Substitutions in a nanobody against a HIT domain-containing protein

The target was a HIT domain-containing protein from a Candidatus Saccharibacteria bacterium: METKNDGQDVVVLETQYWRASLVSDQRSLGRMFVTLLEHKESLSELNEAEFRDLLFVTKSLEGSLRETYQPTHFNWSCLMNNAVRDCQPTHVHWHLHPRYDREVIVNGETFIDGNDDKIPHHASPETLEIIRSDLVNNIPEDI

The starting nanobody, numbered sequentially along its chain, was: EVQLVESGGGLVQAGGSLRLSCVASGIYLSDYLMAWYRQPPGNERDWVATILLSLIGYADSVKGRFTVSRDNAKNTLYLQMNSLEPEDTATYYCWDDENQIWGQGTLVTVSS

Predicted complex (target, then binder):
């Protein structure tokens, strides 16, 4: 599995081992994938350096999200669902879902967390770039 | 309503090339783990390639010959197939992992 950036990812943070990118569906504002750069198919395959770096990533992203948008909490999931068992390699990545009890307005778009919300909210490319920039600027310096 | 529509299949001589497309509607494919699968006649569905954001993986049988790419503006996933062999004959499917949805498939026939 190759870990190239084709210029279409909206990257908030990249470390030696992880890349955090915004998804276009911002149904929970600040929603990201946090993707392991080396191909591994299970969390138990990660080495200590990768896990230690994930601690830095979580502190950076949650700190930035708290400063920028004041979510109430964060849901992290590493979903390893697979429809075709034998021939479908998976790849370690985290879903980060910040959650909110209030609406947030970014670039004139209103983001409302529906709490069991299944309705997507695709942020415009302009708004996504503003979210990325704000989050990058608010990454804590002293982690 | 999520829908995936594959196209670009056809008959091609061994050594030839084809480019398949998967157009998504009801979702933005860039937000999902997407995959290409193929089903040879009379056989089970085989994994071909996976894409998650800019991360791309290939089955060993297609590495170096097949290339996945995407155009997020067109909400389209591509499979460029080069140096085609008769063993590549199959119906090719686009797959969305989170929604568990297949496209209808597009038939590729490689003649020797």
């Amino acid at each position: 599995m190759e870990t190239k950036n084709d210029g279409q990812d909206v990257v908030v943070l990249e470390t030696q081992y992880w890349r955090a990118s915004l998804v276009s569906d911002q149904r929970s504002l600040g929603r990201m994938f946090v993707t392991l750069l080396e191909h591994k198919e299970s969390l138990s395959e990660l080495n200590e350096a990768e896990f230690r770096d994930l601690l830095f990533v979580t502190k950076s992203l949650e700190g930035s999200l708290r400063e920028t948008y004041q979510p109430t909490h964060f849901n992290w999931s590493c979903l390893m669902n697979n429809a075709v068992r034998d021939c479908q390699p998976t790849h370690v990545h985290w879903h980060l879902h910040p959650r909110y009890d209030r609406e947030v307005i970014v670039n004139g778009e209103t983001f409302i967390d529906g709490n069991d919300d299944k309705i997507p909210h695709h942020a415009s490319p302009e708004t996504l770039e503003i979210i990325r920039s704000d989050l990058v600027n608010n990454i804590p310096e002293d982690i | 309503e999520v829908q995936l529509v594959e196209s670009g299949g056809g008959l091609v001589q061994a050594g030839g090339s084809l480019r398949l497309s998967c157009v998504a509607s009801g979702i933005y494919l860039s937000d999902y783990l997407m995959a290409w699968y193929r089903q040879p006649p009379g056989n089970e569905r085989d994994w071909v390639a996976t894409i998650l954001l800019s991360l791309i993986g290939y089955a060993d049988s297609v590495k170096g010959r097949f290339t996945v790419s995407r155009d997020n503006a067109k909400n389209t996933l591509y499979l460029q197939m080069n140096s085609l062999e008769p063993e590549d004959t199959a119906t090719y499917y686009c797959w969305d992992d989170e929604n568990q949805i297949w496209g209808q498939g597009t038939l590729v026939t490689v003649s020797s």

Every structure and effect described here came from comparing computer predictions, and none was measured.

We began with L52A in the binder's CDR2, where leucine rested against the target's F33 and H93. The variant's predicted binding was weaker than that of the starting design, our current lead. No reliable pose emerged, perhaps because alanine was too short to cover those rings.

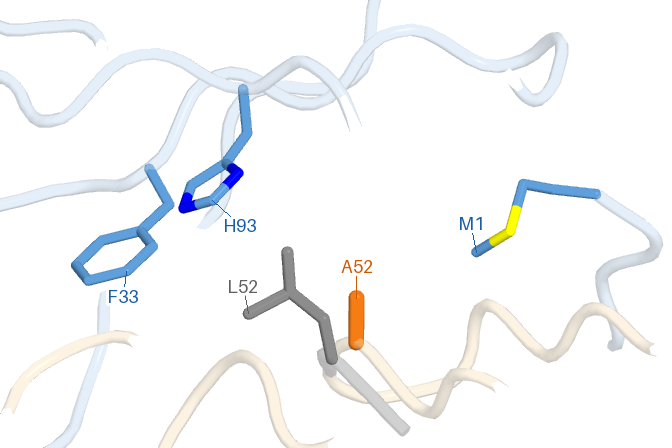
L52A beside target M1, F33 and H93, with the old side chain gray, the new one orange and target residues blue. In every panel, a dashed line is a polar contact in that particular model; the description keeps to bonds found in a majority of the models.

Next came S54D with G57S, both in CDR2. The serine hydrogen-bonded to the target's D9, R19 and K4 backbone, while the glycine grazed M1. This variant was predicted to bind less strongly than the current lead. Its placement was uncertain, and although a negative charge near D9 was a plausible problem, the pair could not be separated.

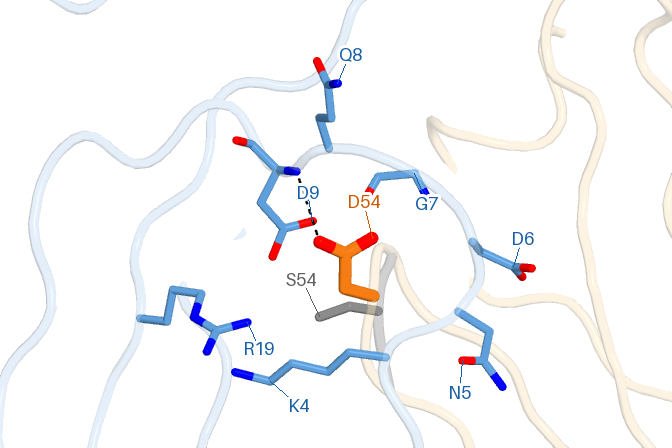
S54D with target K4, D9 and R19.

We then combined L33D in CDR1 with L52F. The binder's L33 brushed the target's Q88 and H93, and L52 lay against F33 and H93. Computed affinity probably sank below the current lead's. There was no trustworthy pose, though burying an aspartate near those rings may have been costly.

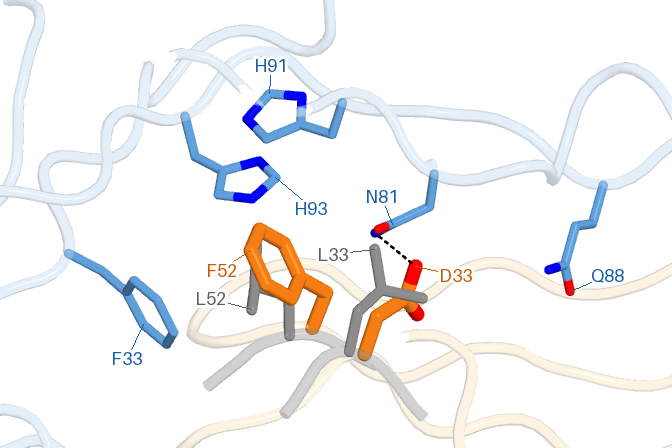
L52F and L33D with target F33, Q88 and H93.

G57W put a large aromatic side chain where glycine had scarcely reached the target's M1. This was expected to leave the binder better able to bind. The tryptophan packed against target T35, H39 and H91 and hydrogen-bonded to the L37 backbone. The pose shifted, bringing binder L55 against target R19 and L37 but costing Y37 its hydrogen bond to target Q88. Covering unused surface likely outweighed the losses, and G57W became the current lead.

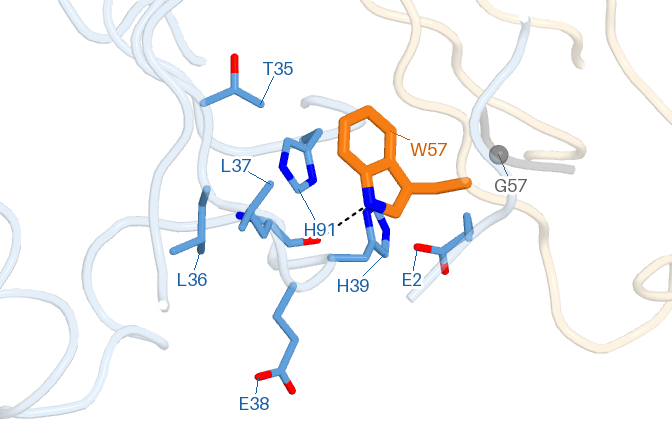
G57W with target T35, L37, H39 and H91.

L55A and I56P changed neighbors in CDR2. The leucine lay against the target's R19, T35 and L37, and the isoleucine skimmed E2, T3 and K4. Predicted binding was about unchanged, so we kept the current lead. Both new residues made only glancing contact, but the binder moved and its Y32 settled against target F33, H93 and H95, possibly compensating.

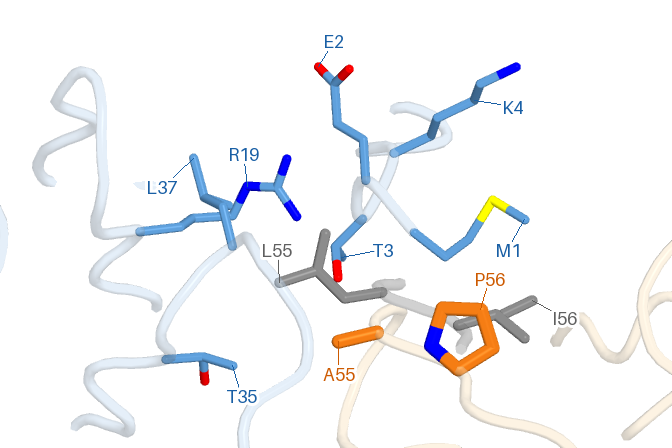
L55A and I56P with target T3, R19, T35 and L37.

L55W enlarged that same leucine beside the target's R19, T35 and L37. By the prediction, this variant should bind less avidly than the current lead. Tryptophan kept those contacts, reached M1 and H91, and hydrogen-bonded to T3. However, the pose shifted, and binder W57 and S54 lost hydrogen bonds to target L37 and D9, respectively. The extra bulk may have displaced useful neighbors.

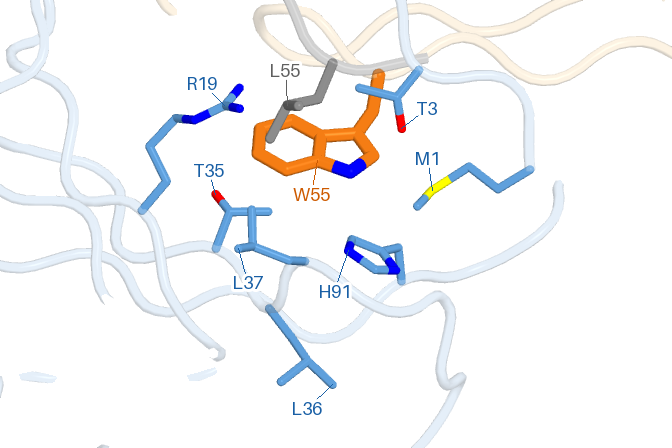
L55W with target T3, R19, T35 and L37.

L53R replaced a CDR2 leucine that leaned on the target's D9 and F33. The modelled interaction was weaker than in the current lead. Yet arginine formed a salt bridge with D9, hydrogen-bonded to the L22 backbone and still touched F33. These contacts did not explain the result, although stripping water from a charged group can cost more than a salt bridge repays.

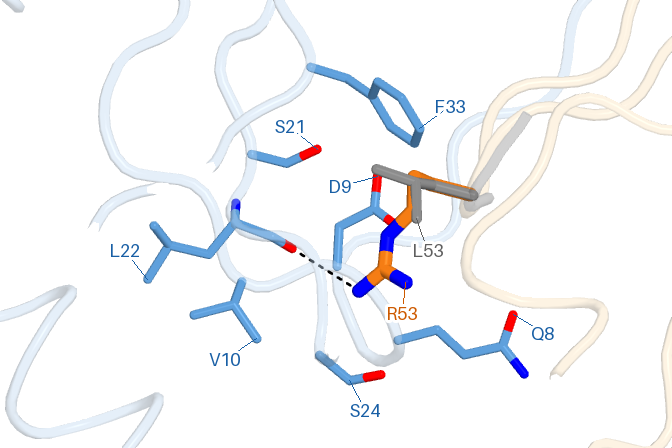
L53R with target D9, L22 and F33.

S54L exchanged the serine that hydrogen-bonded to the target's D9 and R19 for a hydrophobic residue. The variant was predicted to bind far less strongly than the current lead, and no dependable pose was found. Leucine has no hydroxyl and presumably crowded a small polar site.

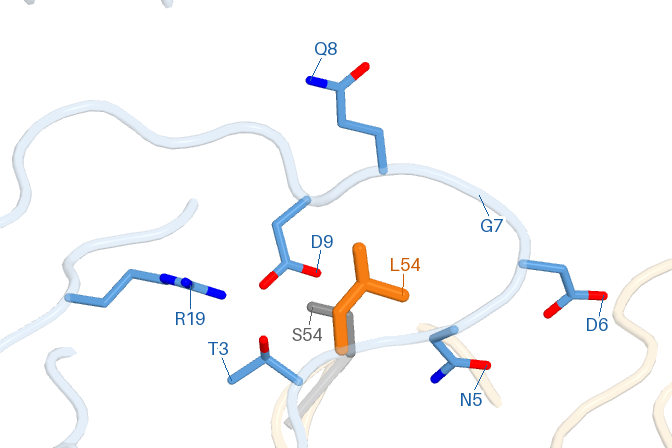
S54L with target D9 and R19.

S30G and L55G removed two side chains, a CDR1 serine that brushed the target's S24 and the leucine against R19, T35 and L37. Expected affinity probably fell below the current lead's. G30 made no lasting contact, and G55 only grazed target K4 and R19. Lost packing or more flexible loops could have been responsible.

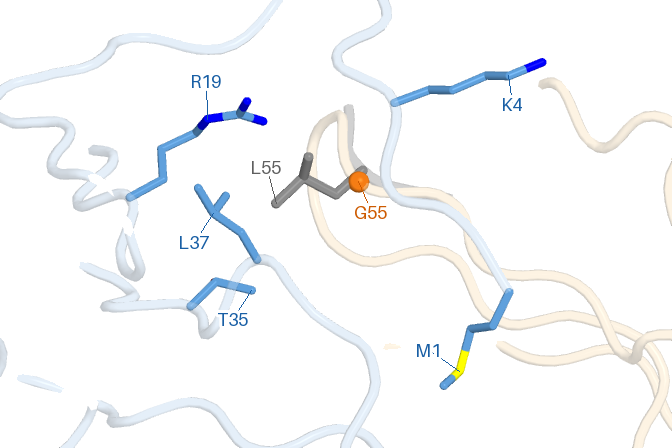
L55G with target K4, R19, T35 and L37.

D31S came together with W57T. The CDR1 aspartate touched the target's V23 and hydrogen-bonded to S24 and the S24 and D25 backbone, while the tryptophan covered T35, H39 and H91. The pair was predicted to leave the binder less able to bind than the current lead. The pose was unresolved, and either shorter side chain might have fallen short of its partners.

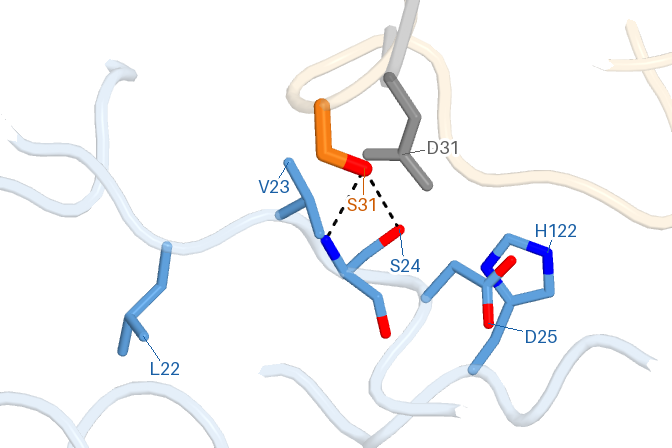
D31S with target V23, S24 and D25.

D31F with W57Q altered the same two sites, the aspartate at the target's S24 and the tryptophan at H39 and H91. Predicted binding was greatly weakened relative to the current lead, with no convincing pose. Phenylalanine cannot reproduce the aspartate's hydrogen bonds, and glutamine lacks a broad aromatic face, so both may have contributed.

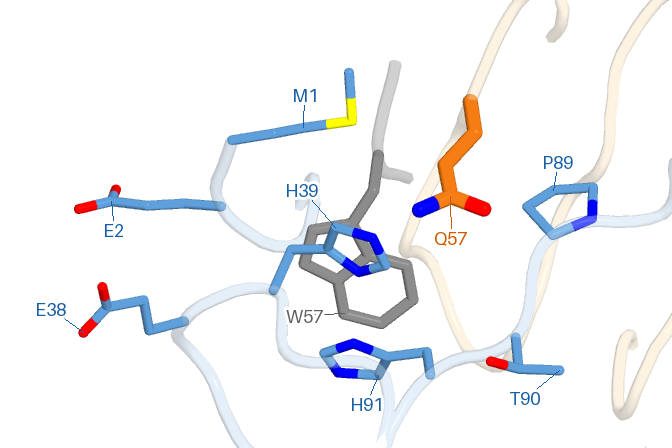
W57Q with target H39 and H91.

In CDR3, D97N neutralized an aspartate that hydrogen-bonded to the target's N81. This variant should, as modelled, bind about as avidly as the current lead, which we retained. Asparagine merely brushed target L79, N82 and T90, while binder Y37 gained a hydrogen bond to the target's P89 backbone. The bond to N81 seemed dispensable.

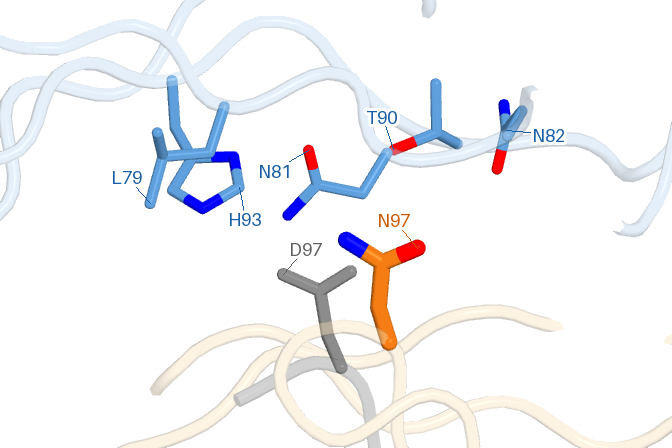
D97N with target L79, N81, N82 and T90.

We then took S54D alone, replacing the serine held by the target's D9 and R19. The computed interaction was weaker than in the current lead. Aspartate hydrogen-bonded to the target backbone from G7 through D9, but lost the bond to R19 and sat close to D9's negative charge. Repulsion plausibly outweighed the new bonds.

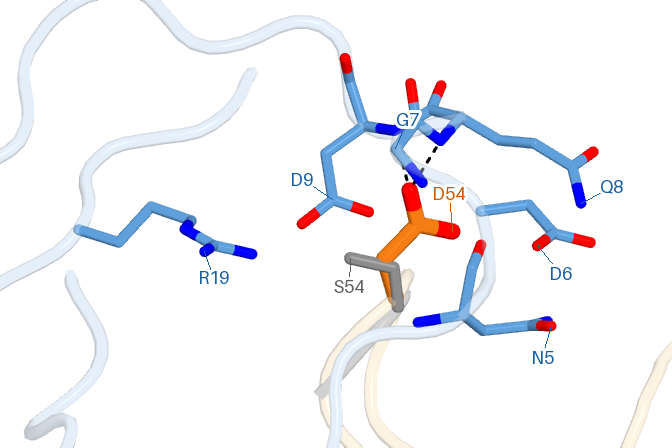
S54D with target G7, Q8, D9 and R19.

L53Q placed a neutral amide where leucine met the target's D9 and F33. The variant was predicted to bind more strongly than the current lead. Glutamine stayed against F33 and hydrogen-bonded to S21 and the L22 backbone, apparently satisfying polar groups without arginine's charge. L53Q joined G57W in the current lead.

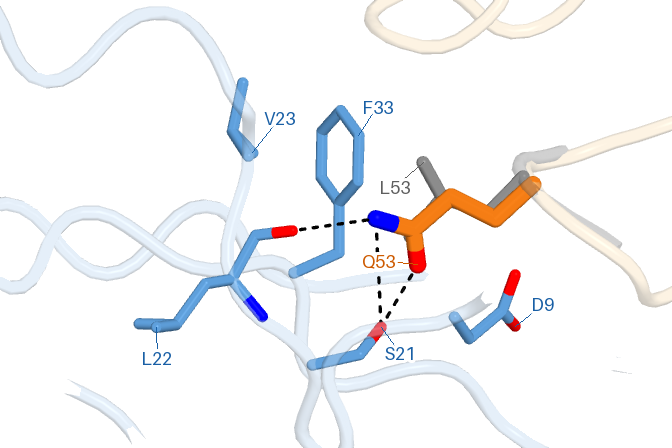
L53Q with target S21, L22 and F33.

Q53I then replaced that glutamine, with its bonds to the target's S21 and L22. Predicted affinity probably dropped far below the current lead's. Isoleucine touched D9 and F33 without those bonds, and binder W57 lost contact with target T35, although framework R70 gained salt bridges to target D6 and D9. Since leucine had been tolerated here, isoleucine's branching near the backbone may have added to the penalty.

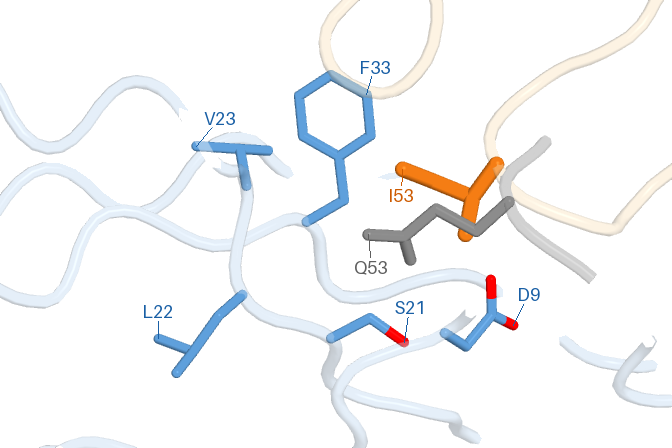
Q53I with target D9, S21, L22 and F33.

L33F and L52F enlarged two leucines. The binder's L33 now lay against the target's H91 and H93, and L52 against F33, T35 and H93. Together they were expected to make the binder better able to bind than the current lead. The ring at 33 spanned target F33, T35, H91 and H93, while F52 met V23 and F33. The rings likely covered this surface more fully, though neither could be credited alone, and both entered the current lead. In hindsight, aspartate was the likelier problem in the earlier L33D and L52F pair.

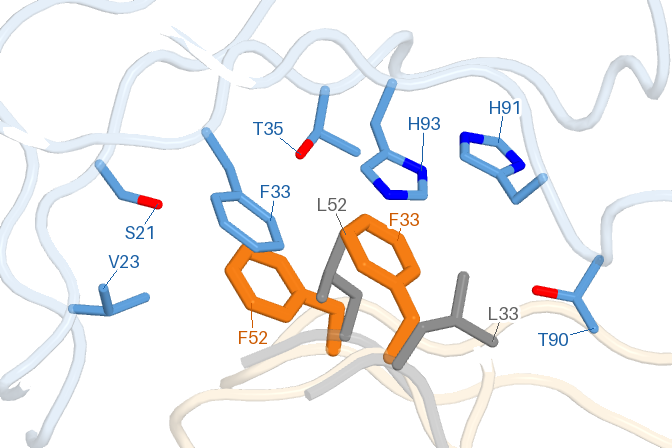
L33F and L52F with target V23, F33, T35, H91 and H93.

D31E with Q53L lengthened the aspartate bonded to the target's S24 and D25 and removed the glutamine bonded to S21 and L22. Predicted binding was essentially unchanged, and the current lead stayed. Glutamate held S24 but lost D25, and leucine touched target F33. In a shifted pose, binder Y32 gained contacts with target F33 and H93, perhaps offsetting the lost bonds.

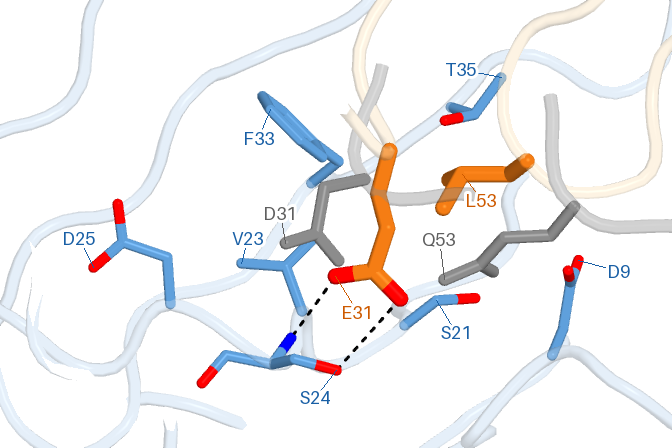
D31E and Q53L with target S21, S24, D25 and F33.

The best design overall carried L33F, L52F, L53Q and G57W, and was predicted to bind far better than the start, with a confidently modelled interface: EVQLVESGGGLVQAGGSLRLSCVASGIYLSDYFMAWYRQPPGNERDWVATIFQSLIWYADSVKGRFTVSRDNAKNTLYLQMNSLEPEDTATYYCWDDENQIWGQGTLVTVSS

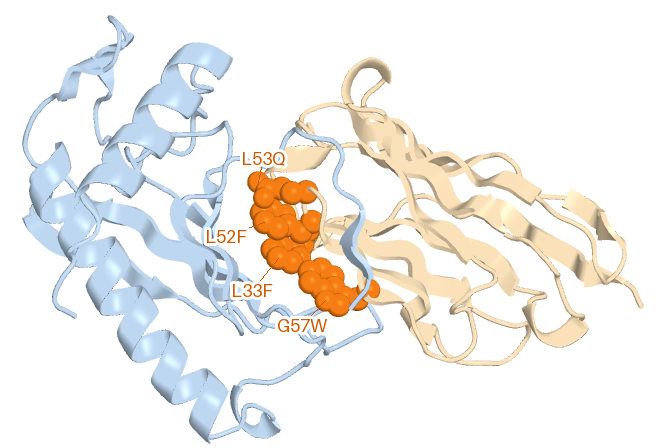
The final complex, with the target pale blue, the binder pale orange and side chains that differ from the start as orange spheres.

So what did this target want? The predictions favored an interface carried by CDR2 with help from CDR1. They favored aromatic bulk in the binder: tryptophan at 57 against target T35, H39 and H91, and phenylalanines at 33 and 52, taken together, around target F33. Beside these they favored a small neutral serine at 54 for target D9 and R19, and glutamine at 53 for S21 and L22, though leucine there held level when paired with D31E. An acidic residue at 31, facing target S24, and leucine at 55 seemed worth keeping, although alanine at 55 was tolerated alongside I56P.

The predictions argued against aspartate or leucine at 54, arginine or isoleucine at 53, alanine at 52 and tryptophan at 55. Aspartate at 33, glycine at 55 and replacements for W57 fared poorly too, but were only seen in pairs. Extra contacts alone did not ensure better predicted binding, so a new side chain was best judged along with what happened to its neighbors.